# Substitutions in a nanobody against a Bacteroidota GHKL domain-containing protein

Target, a GHKL domain-containing protein from Bacteroidota: MALKDVYDFYQRMEDEKVILSFKGEFSAELLTSILHIMESKMIELSIPMQMKKRVFNVLVECFQNLYHHIDISAAEIPMVEAKNAAIVMVKYVDEKILVLTGNYIPRSSTDELKKKLVLVNELDQKELKELYQQRLLHNSVSKKGTAGLGIIDIARKSKNELGYEFIEVDDKYSFFCLSIVIE

Starting nanobody (VHH, 123 residues): QVQLVESGGGLVQAGGSLRLSCAASGSITRIYSMGWYRQAPGKERELVAAILLRGSIIYADSVKGRFTISRDNAKNTVYLQMNSLKPEDTAVYYCNFSALKKNSSSLYLESYWGKGTPVTVSS

Folding the sequences together gives this model.
Amino acid sequence: MALKDVYDFYQRMEDEKVILSFKGEFSAELLTSILHIMESKMIELSIPMQMKKRVFNVLVECFQNLYHHIDISAAEIPMVEAKNAAIVMVKYVDEKILVLTGNYIPRSSTDELKKKLVLVNELDQKELKELYQQRLLHNSVSKKGTAGLGIIDIARKSKNELGYEFIEVDDKYSFFCLSIVIE
Amino acid sequence: QVQLVESGGGLVQAGGSLRLSCAASGSITRIYSMGWYRQAPGKERELVAAILLRGSIIYADSVKGRFTISRDNAKNTVYLQMNSLKPEDTAVYYCNFSALKKNSSSLYLESYWGKGTPVTVSS
């Protein structure tokens, strides 16, 4: 990697209005640090209290979803490389906070996850609450741990349609991108 | 009690067509999804197609353009039109409804499955 690439990345993040970006393995300590950094950033940007609370709630859910999903994926499929790392990006554009996440998932999981994303995007808050409560109550013996993704809770807390993409990486993995708008 | 009854499976030559149907009997409410899954021998069950509460449709990439899902909400019935069938489409096809079950004291989400209908596509 040439040192010029560092400048190119910096310029790209400035152009995209990125206020925080992290790539790596996630932990509870990392989440705590990221929340502290985000609090400072949101104070600098004069973000209203209610919006700050929603950003924190969404970030916590995203991290829990990434942390739990990464652990389940590692146990489910042998890893040749460290495919359990993830990226989190936060942008501030037009008085909106955009939380963007990316992580690897098994290709066999893409269709079921897509079905869940399409479903939550068409449901209203009352229906999302029903699904969230039923998921907690009927903690089924799902053998693959898909119950741990938390997409329903992320949708419920963001109150906006979720953006998503699935990028084919190889014959075993896709890269799942999630975009959450908070306003 | 709710039962799902599939029909329309069978043996067909490559390039041929089949139409699967699945009707729910019994009392269910607010169907969040109706769909078809399939399982070939030695493989995990996979989603083929689903139609959601407000009409959004999902297809597996392997069947896009060849399969068409539709429903009749008045009859609680879902259909799968399978055209241009290939030997790799050979599997047991399962109907699935995800719906809220209502009883006198509670409302809860249930996943209902049919017994499966075999589809064999010969080369």

The site is mostly helical. It includes the target's charged D111, E112, K114, K115, E122, E127 and E130, its hydrophobic V118, L119, L123 and L131, and the nearby Q134, R135 and H138. Numbering is sequential along each chain, not by an antibody scheme.

All structures here are computer predictions and all outcomes come from scoring their interfaces, so nothing is measured. Each mutant is built on and compared with the baseline, meaning the best design so far.

## 1. S56G/A99L/L109Y

This mutant ranks far worse and is dropped. In the baseline, S56 in CDR2 hydrogen-bonds to target E122, while in CDR3 A99 has no steady contact and L109 lies against target L131 and Q134. The mutant cannot be placed reliably, so there are no new contacts to read, and no one substitution can be blamed.

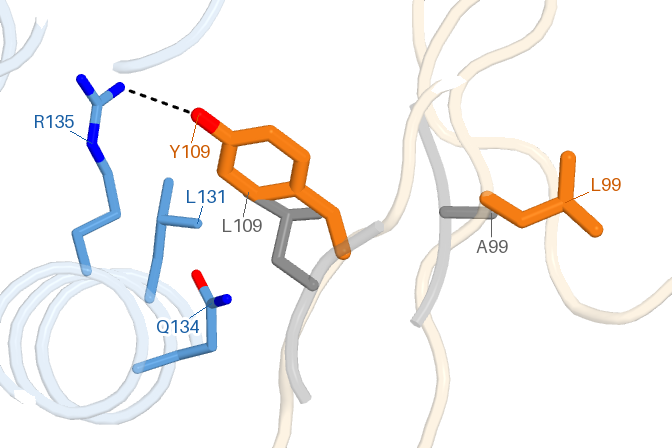
L109Y and A99L near target L131, Q134 and R135, with old side chains in gray, new ones in orange and target residues in blue. Throughout, dashed lines are the polar contacts of just the one model drawn; the text follows the consensus of the predictions, so the two can differ.

## 2. A50W/L52V

The pair is far inferior by the score, and the starting design stays. Both positions are in CDR2: A50 rests against target K115, and L52 covers K115, V118 and L119. No trustworthy complex emerges. Tryptophan may be too bulky for a space that alanine occupies, but its effect is not separated from the valine's.

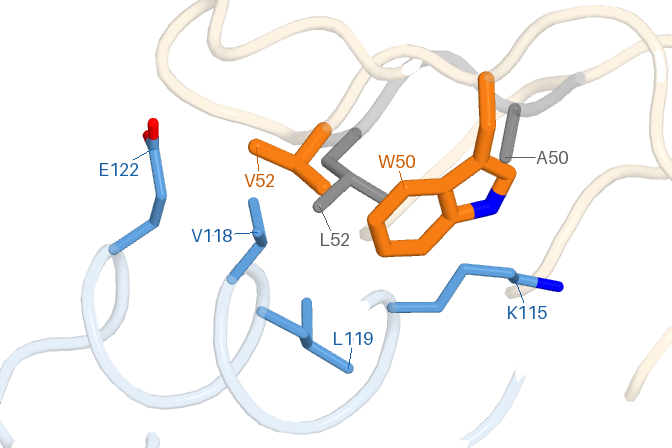
L52V and A50W beside target K115, V118, L119 and E122.

## 3. I58V/L107R

This one ranks better and becomes the baseline. V58 in CDR2 keeps isoleucine's contacts with target K115 and V118. In CDR3, L107 makes a backbone hydrogen bond to target Q134, whereas R107 only grazes that residue, and the binder's L109 loses touch with L131.

These contacts do not explain the gain. Later models show R107 in a salt bridge with target E130, a plausible benefit, though neither substitution is tested alone.

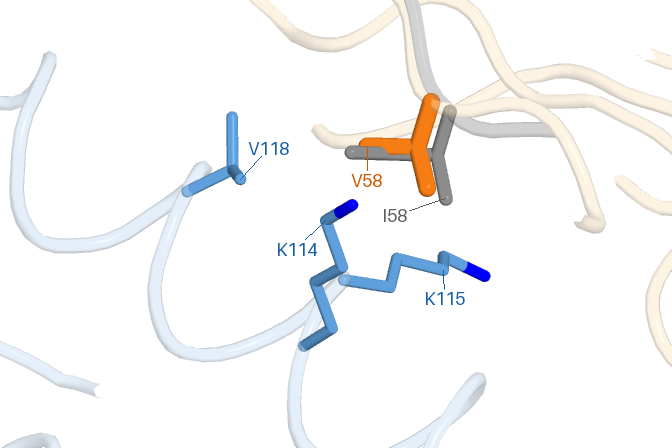
I58V next to target K114, K115 and V118.

## 4. A50L/R54G/G55P

The result is far worse by the score, and the baseline holds. All three substitutions fall in CDR2. A50 touches target K115 and G55 just brushes E122, while R54 lies along E122, hydrogen-bonds to it through the backbone and forms salt bridges with target D124 and E127.

The mutant's binding mode is uncertain. Losing the arginine's charge, constraining the loop with proline and crowding K115 with leucine are all possible causes.

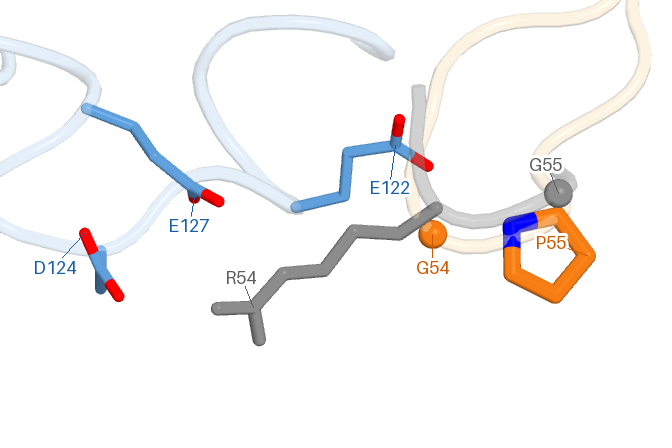
R54G and G55P, overlaid on the baseline pose, with target E122, D124 and E127.

## 5. L109Y

The mutant is predicted to bind more tightly and is carried forward. In the baseline, L109 in CDR3 offers a backbone hydrogen bond to target Q134. Tyrosine instead lies against L131, Q134, R135 and H138, although the binder's R30 loses a salt bridge to E127.

A broad ring with a polar tip probably suits this mixed hydrophobic and polar surface. The same substitution appears in mutant 1, which shows how a poor combination can contain a useful change.

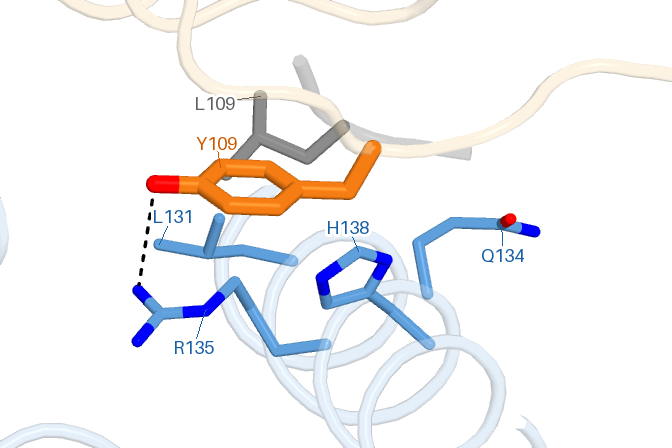
L109Y among target L131, Q134, R135 and H138.

## 6. L52A/L100F

This combination ranks worse and is set aside. Alanine at 52 keeps target L119 but no longer reaches K115 or V118. In CDR3, F100 adds target E130 to leucine's contact with Q134.

Elsewhere the binder gains contacts with E122 and E127, but loses the S33 hydrogen bond to K115, the L53 contact with L123 and the R107 salt bridge with E130. Either substitution could be responsible.

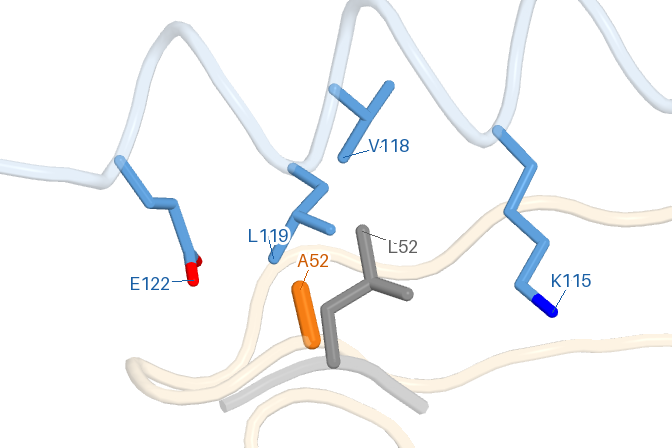
L52A facing target K115, V118, L119 and E122.

## 7. Y108V/E110G/S111D

The triple mutant is superior by the score and takes over as the baseline. All three positions are in CDR3. V108 skims target Q134 just as tyrosine does, G110 gives up glutamate's faint contact with H138, and the binder's position 111 has no steady partner either way.

Direct contacts do not account for the improvement. An effect on the loop's shape is conceivable.

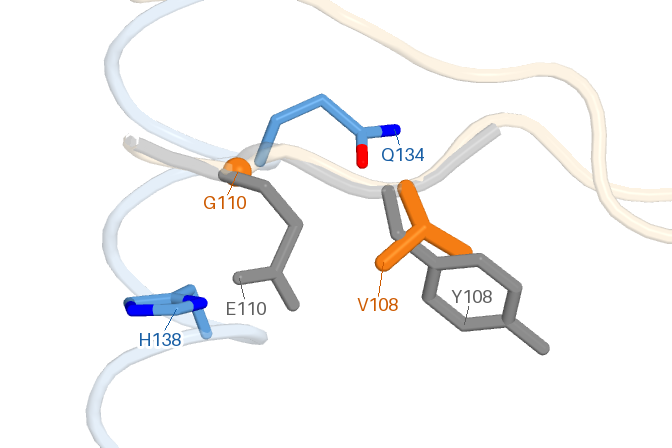
Y108V and E110G near target Q134 and H138.

## 8. L100Y

Predicted binding is weaker, so leucine stays. L100 lies against target E130 and Q134, and tyrosine retains only Q134. The binder's V58 gains contact with K115 and Y109 gains a hydrogen bond to R135, but framework D61 moves close to the target's D111, a like charge. The ring may fit this spot less comfortably than leucine.

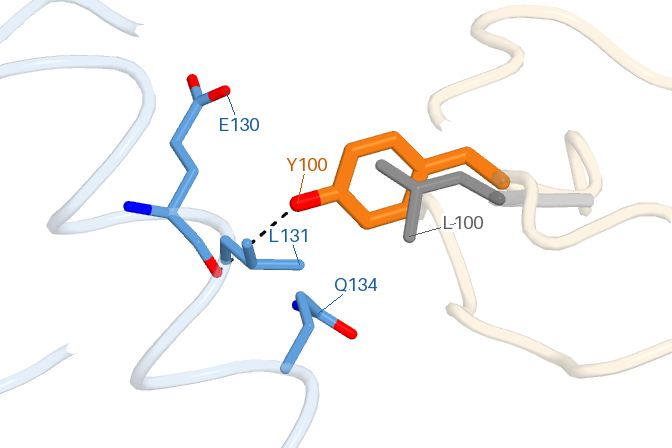
L100Y beside target E130, L131 and Q134.

## 9. Y32L/S98E

The score is essentially unchanged, and neither substitution is kept. Y32 in CDR1 covers target L119 and L131 and hydrogen-bonds to E130, while leucine keeps only L119. In CDR3, E98 forms a salt bridge with target K115 where serine has no steady contact.

The binder also loses its R30 and R54 salt bridges to E130 and D124, respectively. The new charge pair may offset these losses, but the two effects are not isolated.

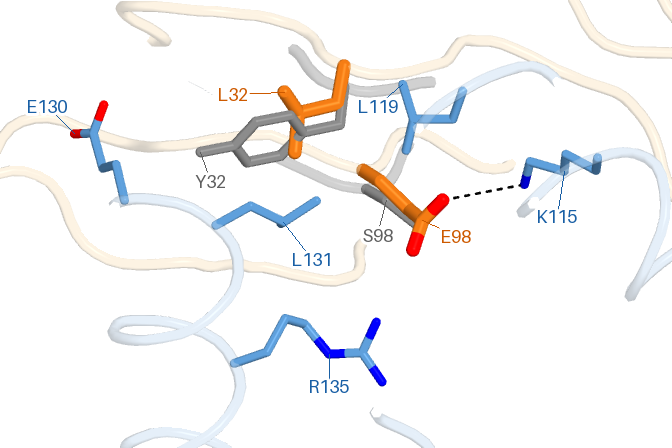
Y32L and S98E with target K115, L119, E130, L131 and R135.

## 10. L53I/S56G/L100F

This mutant ranks level with the baseline, which remains in place. In CDR2, I53 keeps the backbone hydrogen bond to target E122 but loses leucine's contact with L123. G56 still hydrogen-bonds to E122, now through its backbone, and F100 touches E130 and Q134 as leucine does.

Among other shifts, the binder's Y32 picks up L123 but loses its bond to E130. The serine hydroxyl at 56 appears dispensable in this combination.

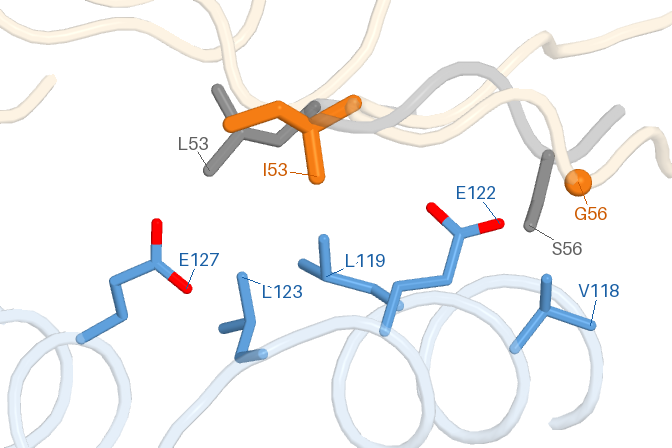
L53I and S56G near target V118, L119, E122, L123 and E127.

## 11. L100F

On its own, this substitution is inferior by the score and is not retained. Phenylalanine keeps target E130 and Q134, but the binder's L53 loses L123, R54 loses D124 and Y109 loses H138, despite gaining a hydrogen bond to R135. Binder D61 again approaches target D111.

Together with L100Y, this suggests that a ring here disturbs the wider fit. The accompanying changes in mutant 10 may compensate for it.

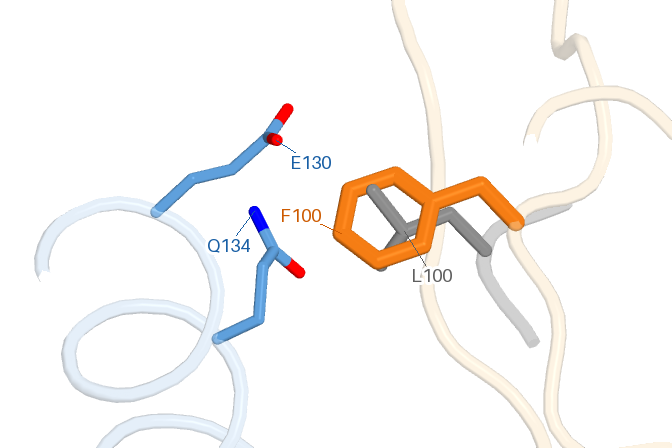
L100F against target E130 and Q134.

## 12. R30M/S56D/Y109W

Here the ranking is far worse, leaving the baseline untouched. R30 in CDR1 normally forms salt bridges with target E127 and E130, S56 hydrogen-bonds to E122, and Y109 spans L131, Q134, R135 and H138.

The prediction does not settle on a dependable complex. Removing a positive charge and adding a negative one beside these glutamates could be costly, as could the larger ring.

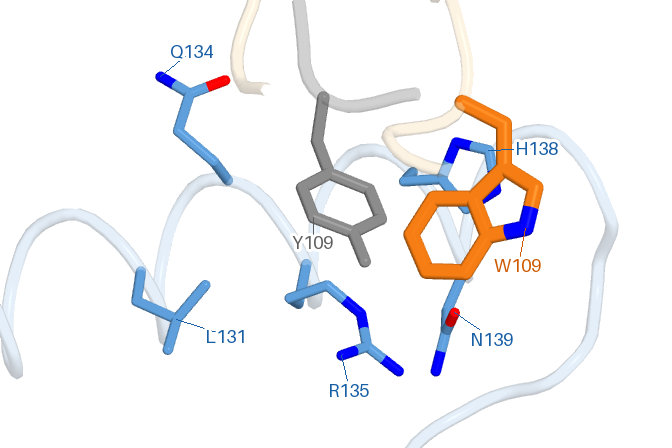
Y109W, superimposed on the baseline pose, with target L131, Q134, R135, H138 and N139.

## 13. Y32L/L52A

The double mutant is predicted to bind more weakly and goes no further. Both smaller side chains keep only target L119: position 32 loses L131 and the hydrogen bond to E130, and position 52 loses K115 and V118. New CDR2 contacts with E122 and K114 come with losses at L123, D124 and Q134. Trimming both residues probably leaves the hydrophobic patch too thinly covered.

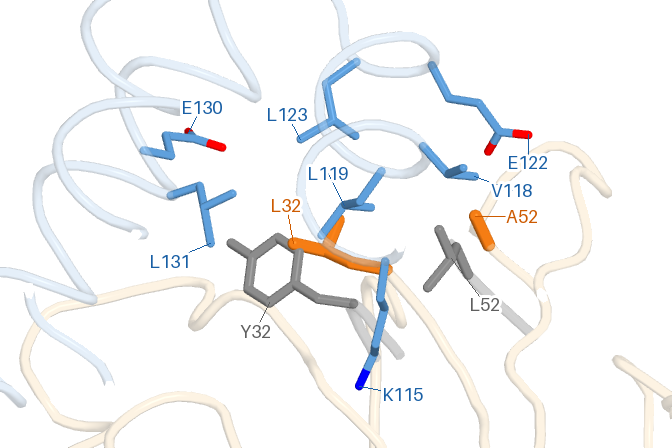
L52A and Y32L with target K115, V118, L119, E122, L123, E130 and L131.

## 14. L52A/N103R

This pair scores about the same, so the baseline carries on. A52 again retains only target L119, and position 103 in CDR3 has no steady contact as asparagine or arginine. The binder's N96 gains a hydrogen bond to K115 and V58 touches K114, while R54 loses D124. Alanine at 52 can apparently be tolerated in some combinations.

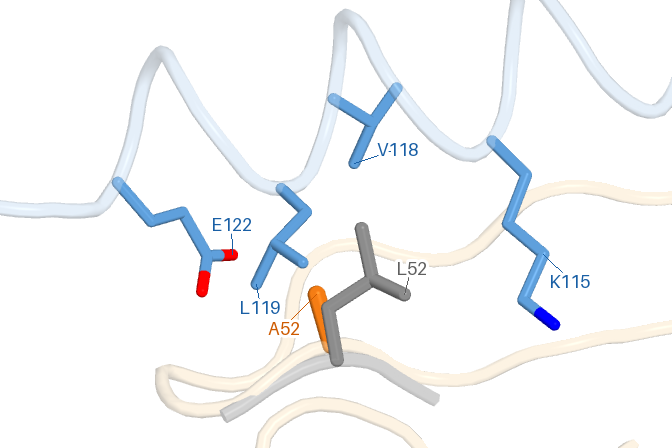
L52A near target K115, V118, L119 and E122.

## 15. L52W

Tryptophan ranks far worse and is not adopted. Leucine sits against target K115, V118 and L119, whereas the mutant has no reliably predicted placement. Since this is the only change, the likely explanation is too much bulk for the space.

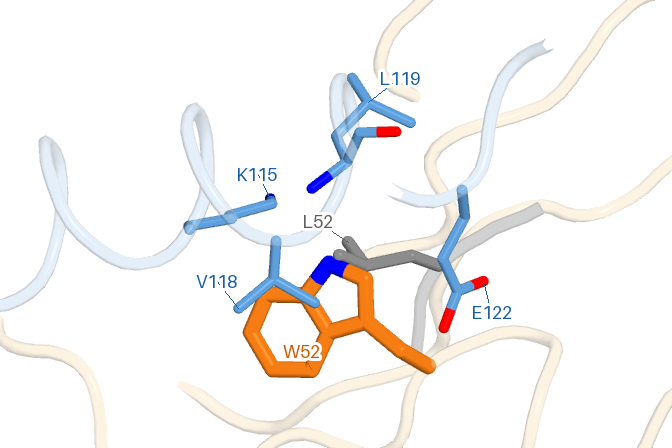
L52W at target K115, V118, L119 and E122.

## The best design and what the target favors

Mutant 7 is the best overall. It carries I58V/L107R/Y108V/L109Y/E110G/S111D, ranks far better than the start and has a confidently predicted interface.

Final sequence: QVQLVESGGGLVQAGGSLRLSCAASGSITRIYSMGWYRQAPGKERELVAAILLRGSIVYADSVKGRFTISRDNAKNTVYLQMNSLKPEDTAVYYCNFSALKKNSSSRVYGDYWGKGTPVTVSS

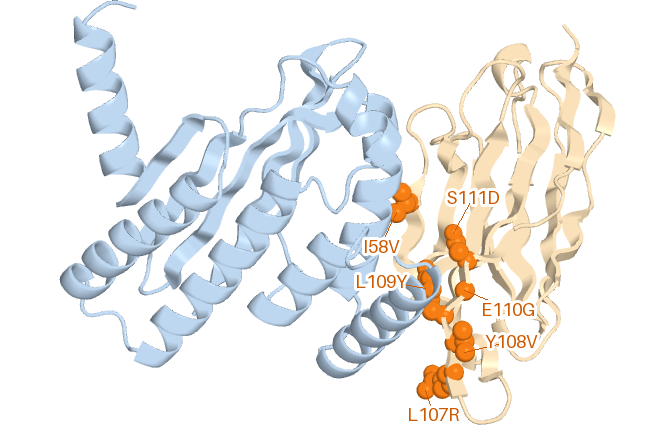
The whole final complex, with the target in pale blue, the binder in pale orange and side chains that differ from the start as orange spheres.

The predictions favor hydrophobic cover over target V118, L119, L123 and L131, supplied by the binder's Y32, L52, L53, V58 and Y109. Tyrosine at 109 is the clearest single gain, extending that cover to R135 and H138.

The target's acidic D124, E127 and E130 pair with binder arginines at 30, 54 and 107, although none is tested alone. Target E122 takes hydrogen bonds from CDR2 positions 53, 54 and 56, and framework Y37 and L47 meet the target around D111, E112 and K115.

The predictions favor leucine over an aromatic ring at 100, and argue against tryptophan at 52 or shrinking 32 and 52 together. Combinations that enlarge A50 or remove R30 or R54 also rank far worse, though those substitutions cannot be blamed individually.